User: A tryptophan on a helix, with acidic residues nearby, marks this site on L-rhamnose mutarotase from Eubacteriales. How can a nanobody grip it?

Target: MIRIGRTARLKPDGLEGYQRLHTAVWPQIKEVLKKAGIRNYSIFCADGLLFSYYEVEERNLGQIEKMWAENQICAEWEAEADRFREPWNPQTSQDIWKDMEPVFYLE

Starting nanobody: QVQLQESGGGLVQAGGSLRLSCAASGNIVSNYNMGWYRQAPGKEREFVAGIIVGRLVYADSVKGRFTISRDNAKNTVYLQMNSLKPEDTAVYYCAAFKFLEPGVYWGQGTQVTVSS

Model: That is the target's Trp68, touched by Leu100 in the nanobody's third binding loop, CDR3. Numbering runs sequentially along each chain, and all mutations are in the nanobody. Every structure and binding effect here is a computed prediction, with no experimental measurement behind it.

User: What comes of Arg55→Asn in CDR2, with Phe97→Lys, Leu100→Met and Val104→Trp in CDR3?

Model: The calculation disfavors this set, and no reliable pose emerges. It removes Arg55's salt bridge to target Glu58 and alters hydrophobic contacts, but no single mutation can be blamed.

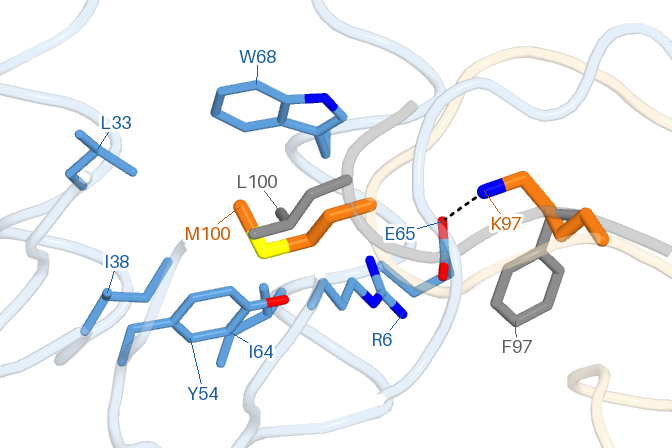
Leu100→Met and Phe97→Lys near target Tyr54, Glu65 and Trp68, with old side chains gray, new ones orange and target residues blue. Throughout, dashed lines are the polar contacts of just the one model drawn; the discussion ignores those that don't recur across predictions.

User: And Phe99→Leu, in CDR3?

Model: Computed binding goes up, making this the best design so far. Phenylalanine touches target Tyr54, Leu61, Ile64 and Glu65; of these, leucine keeps only Ile64, and the backbone hydrogen bond to target Arg6 survives. The neighboring Leu100 gains target Leu33 and Ile64, so the smaller residue may let the loop settle better.

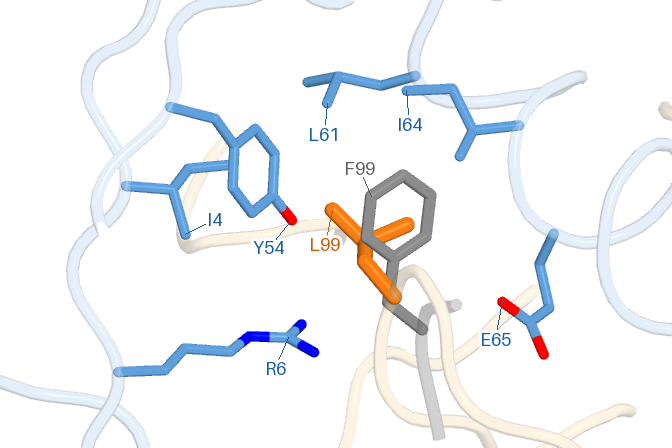
Phe99→Leu among target Arg6, Tyr54, Leu61 and Ile64.

User: From there, Leu56→Phe in CDR2, plus Phe97→Tyr, Leu99→Ile and Pro102→Val in CDR3?

Model: The combination is computed to be unfavorable. Ile99 adds target Tyr54 and Val102 adds target Cys74 and Ala75, but Leu100 loses target Ile64 and its backbone bond to Glu65. Those losses may outweigh the gains.

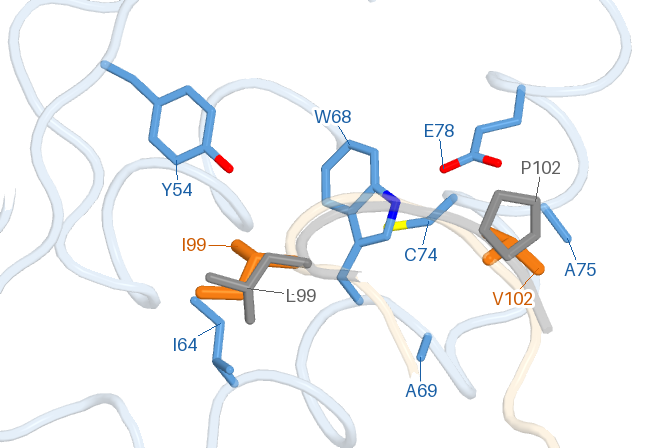
Leu99→Ile and Pro102→Val with target Tyr54, Ile64, Ala75 and Glu78.

User: What about Ile52→Tyr and Val53→Leu in CDR2, with Leu99→Lys and Glu101→Gly in CDR3?

Model: Computed binding goes down. The pose shifts, and Lys99 trades leucine's contacts for a salt bridge to target Asp99. Glycine, lacking a side chain, gives up glutamate's hold on target Trp97.

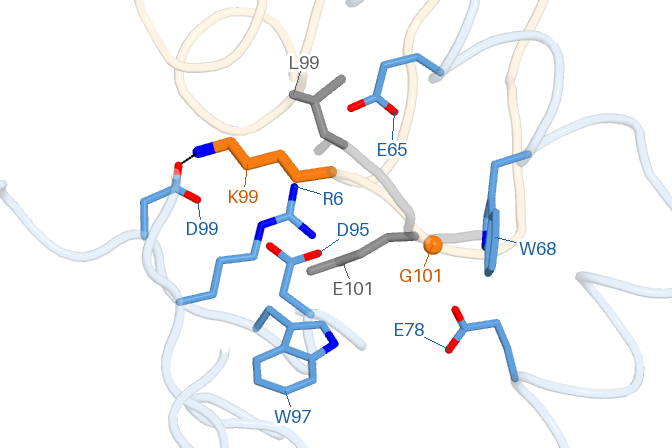
Glu101→Gly and Leu99→Lys near target Trp97 and Asp99.

User: Gly54→Val alone, in CDR2?

Model: It is disfavored by the calculation. Gly54 has no stable target contact, and the valine variant cannot be placed with confidence, so contacts don't explain the result.

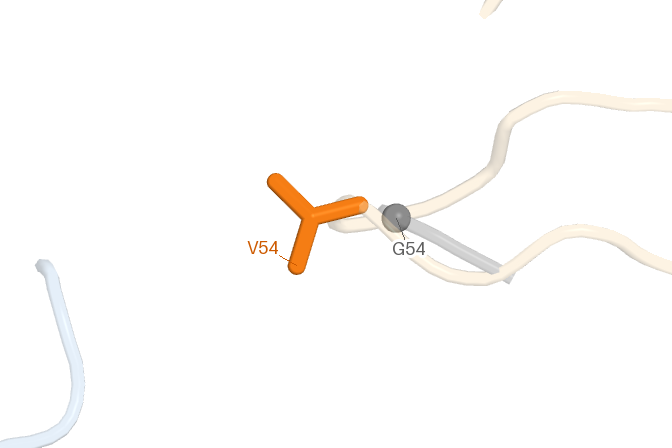
Gly54→Val, with no target residue close enough to draw.

User: How does Leu99→Tyr fare?

Model: Computed binding drops sharply, with no trustworthy pose. Leucine sits against target Ile64, where a large ring probably fits poorly. That would agree with leucine outdoing phenylalanine.

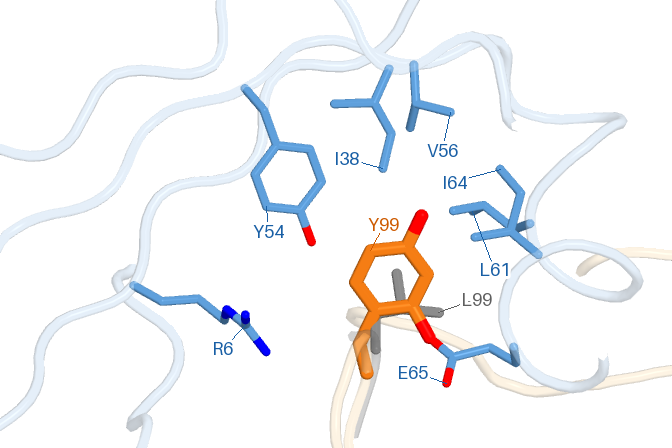
Leu99→Tyr beside target Tyr54, Leu61 and Ile64.

User: Suppose Leu56→Thr comes with Leu99→Gln, Leu100→Phe and Glu101→Ser?

Model: The calculation disfavors them together. Gln99 hydrogen-bonds to target Tyr54 and Glu65 but leaves Ile64. Phe100 still meets target Trp68 yet loses the backbone bond to Glu65, and Ser101 lets go of target Trp97. The new polar bonds apparently don't compensate.

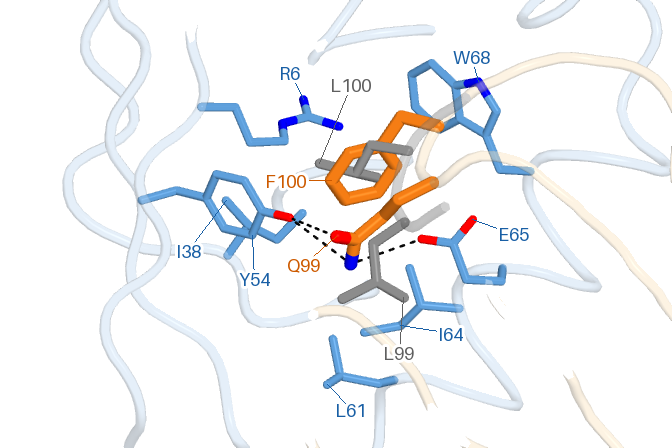
Leu100→Phe and Leu99→Gln among target Tyr54, Glu65 and Trp68.

User: And Tyr32→Phe in CDR1, with Ile52→Leu, Leu99→Trp and Glu101→Lys?

Model: This round is computed to be unfavorable, and the pose is uncertain. Phe32 lacks the hydroxyl available for tyrosine's hydrogen bond to target Asp95, and Trp99 may be too bulky. Their effects can't be separated from the others.

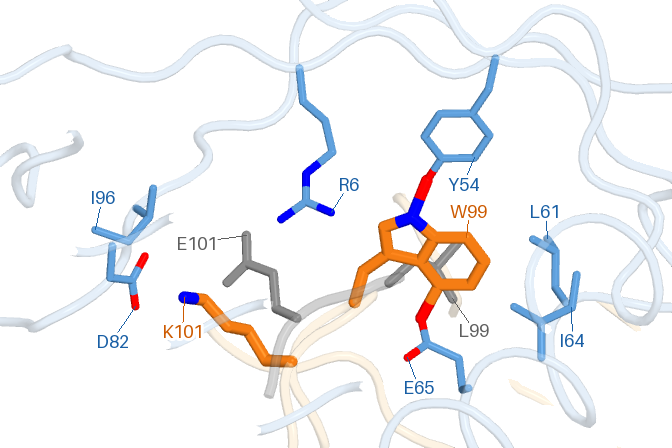
Leu99→Trp and Glu101→Lys near target Ile64, Asp82 and Ile96.

User: What does Asn31→Arg do in CDR1?

Model: Computed binding stays about level, so it isn't kept. Asparagine has no lasting contact, whereas arginine forms a salt bridge with target Asp95. However, Leu100 and Glu101 lose hydrogen bonds to the target, perhaps canceling the gain.

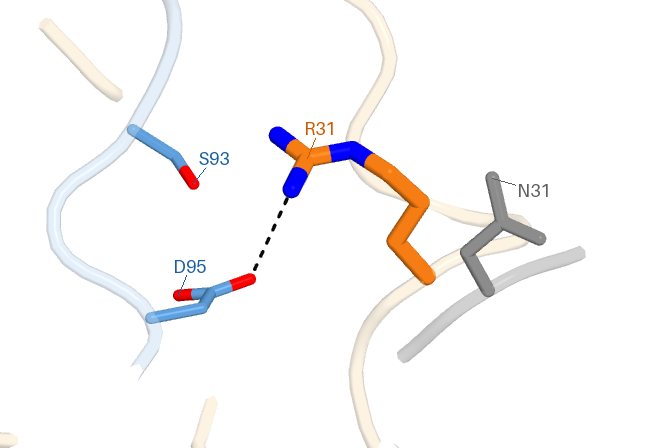
Asn31→Arg beside target Ser93 and Asp95.

User: Now Ile28→Ser in CDR1, with Gly54→Val, Arg55→Tyr and Glu101→Arg?

Model: The calculation strongly favors this set, which becomes the best design so far. The nanobody's Glu101 sits near the like-charged target Asp95. In a shifted pose, Arg101 forms salt bridges with target Glu78 and Asp82 and lies against Ile96 and Trp97, despite the positive Arg85 nearby.

Tyr55 gives up the bridge to target Glu58 and bonds to the backbone of target Arg3. Val54, disfavored alone earlier, now meets target Glu101 and Pro102, while Ser28 makes no stable contact. The charge reversal plausibly helps, but this round cannot apportion credit.

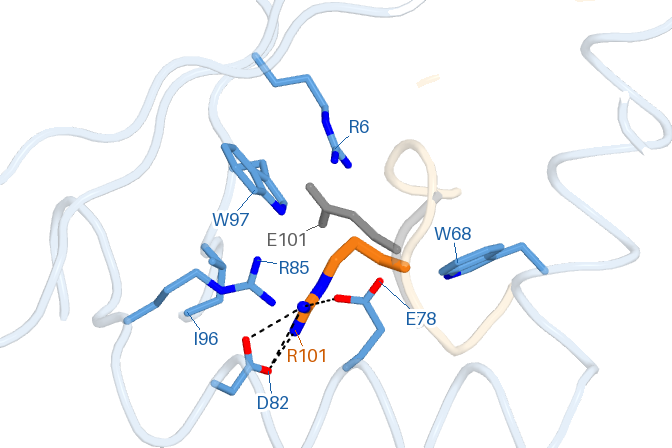
Glu101→Arg among target Glu78, Asp82, Arg85 and Trp97.

User: On that design, Asn31→Arg and Asn33→His in CDR1, with Val54→Ile and Phe97→Trp?

Model: Computed binding falls. Arg31 reaches target Ser93 and Asp95, and the other three keep their predecessors' partners, so the contacts offer no clear reason.

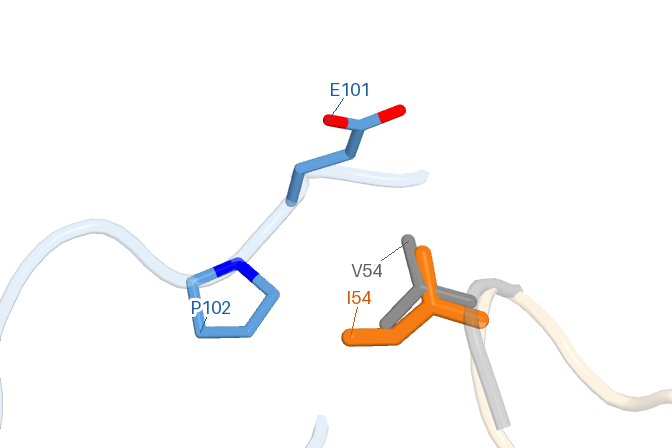
Val54→Ile against target Glu101 and Pro102.

User: What happens with Arg101→Val?

Model: It is computed to be highly unfavorable. The salt bridges to target Glu78 and Asp82 vanish, and valine only grazes target Trp68 and Trp97. This single mutation suggests that arginine's reach and charge matter.

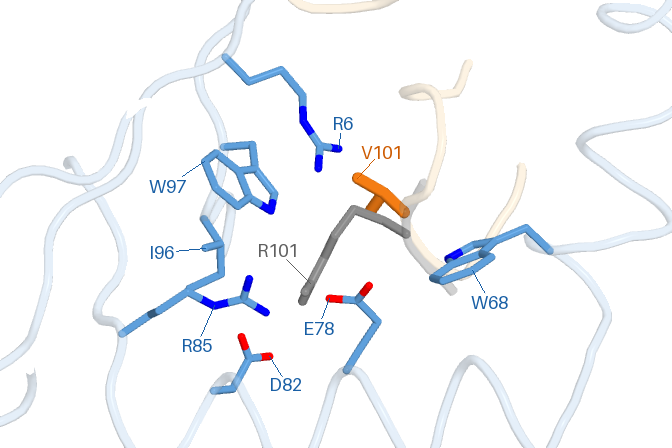
Arg101→Val near target Glu78, Asp82 and Trp97.

User: And Tyr55→Asp?

Model: The calculation disfavors it. Aspartate still touches target Ile2 but loses the hydrogen bond to Arg3's backbone, and the nanobody's Asn33 loses target Asp99. A short acid seems less suited to this strand than tyrosine, whose ring carries a hydrogen-bond donor.

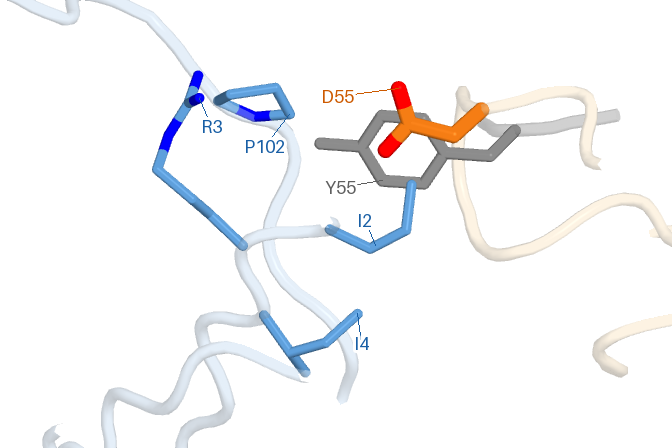
Tyr55→Asp beside target Ile2 and Arg3.

User: How about Asn33→Asp, Tyr55→Arg, Leu99→Gln and Arg101→Glu together?

Model: Computed binding goes down steeply, and no dependable pose is found. Acids now replace the partners of target Asp99, Glu78 and Asp82, so repulsion is plausible, though no mutation is isolated.

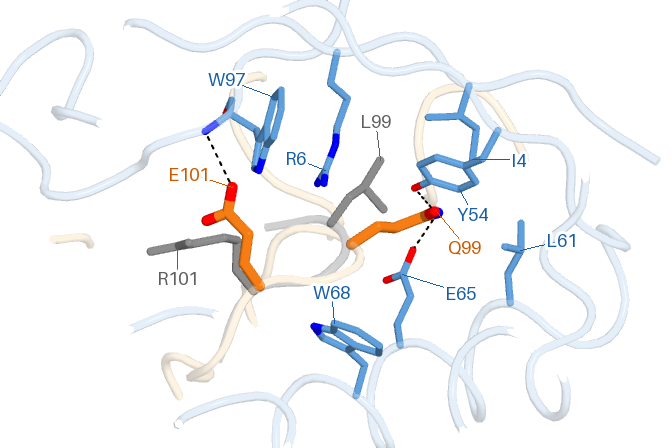
Arg101→Glu and Leu99→Gln near target Arg6, Glu65 and Trp97.

User: Pro102→Leu, in CDR3?

Model: This is heavily disfavored by the calculation. Proline rests against target Ala75 and Glu78; leucine keeps Ala75 and swaps the Glu78 packing for a backbone bond. Farther off, the nanobody's Asn33 and Tyr37 lose hydrogen bonds, suggesting that proline's rigid ring helps position the whole interface.

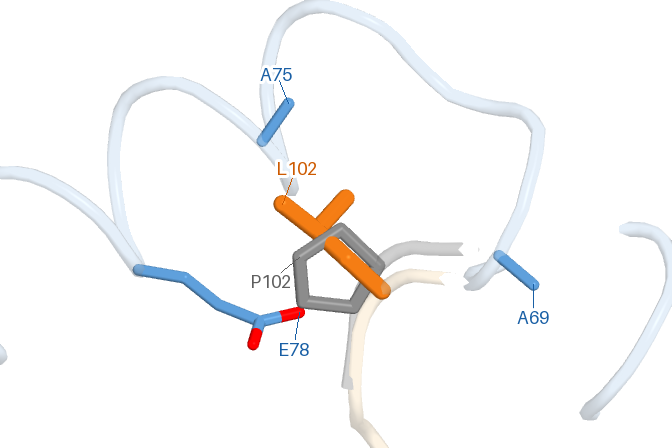
Pro102→Leu beside target Ala75 and Glu78.

User: What about Arg101→His?

Model: Computed binding is much lower. Histidine loses both salt bridges and merely brushes target Trp68, Ala69 and Ile96. Shorter and mostly neutral, it probably cannot engage the acidic pair.

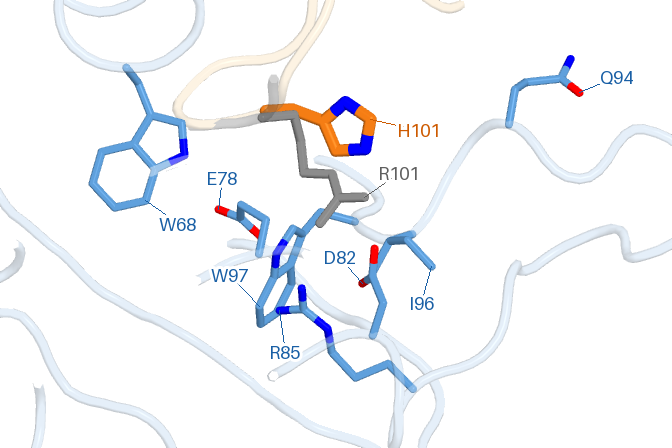
Arg101→His near target Trp68, Glu78 and Asp82.

User: And Val104→Ile, in CDR3?

Model: It is computed to be favorable and is kept. Valine hardly reaches target Ala69, whereas isoleucine fits against it, the extra carbon presumably closing a small gap.

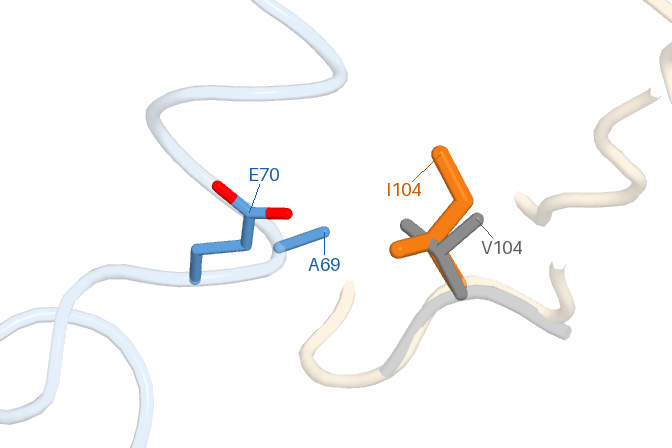
Val104→Ile beside target Ala69 and Glu70.

User: Which design is best overall?

Model: The one carrying Ile28→Ser, Gly54→Val, Arg55→Tyr, Phe99→Leu, Glu101→Arg and Val104→Ile. Its computed binding is far above that of the start, and its interface is predicted with confidence.

Final nanobody: QVQLQESGGGLVQAGGSLRLSCAASGNSVSNYNMGWYRQAPGKEREFVAGIIVVYLVYADSVKGRFTISRDNAKNTVYLQMNSLKPEDTAVYYCAAFKLLRPGIYWGQGTQVTVSS

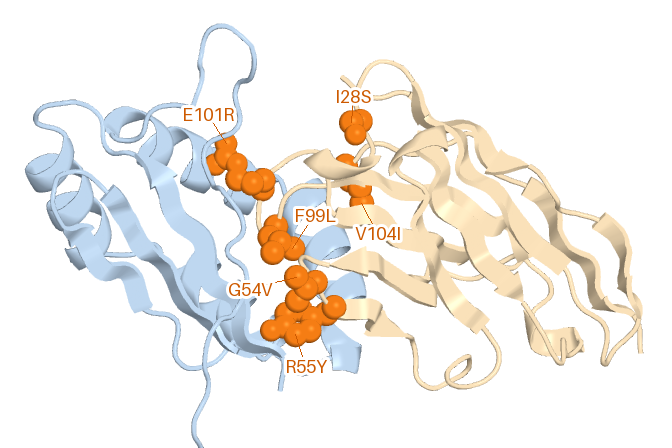
The final complex, with the target pale blue, the nanobody pale orange and side chains that differ from the start as orange spheres.

User: So what does this target want from a binder?

Model: The predictions favor an interface centered on CDR3: leucine at 99, with its backbone bonded to target Arg6; arginine at 101 for target Glu78 and Asp82; rigid proline at 102; and isoleucine at 104 against target Ala69. Leu100 stays against target Ile38, Tyr54 and Trp68, though its replacements appear only in combinations.

In support, Tyr55 in CDR2 holds the target strand at Ile2 and Arg3, Asn33 bonds to target Asp99, and framework Tyr37 meets target Gly62 and Lys66.

The predictions argue against aromatic rings at 99, short or uncharged replacements for Arg101, leucine at 102 and aspartate at 55. They also caution that an extra salt bridge need not help, and that a mutation disfavored alone, like Gly54→Val, can belong to a favored combination.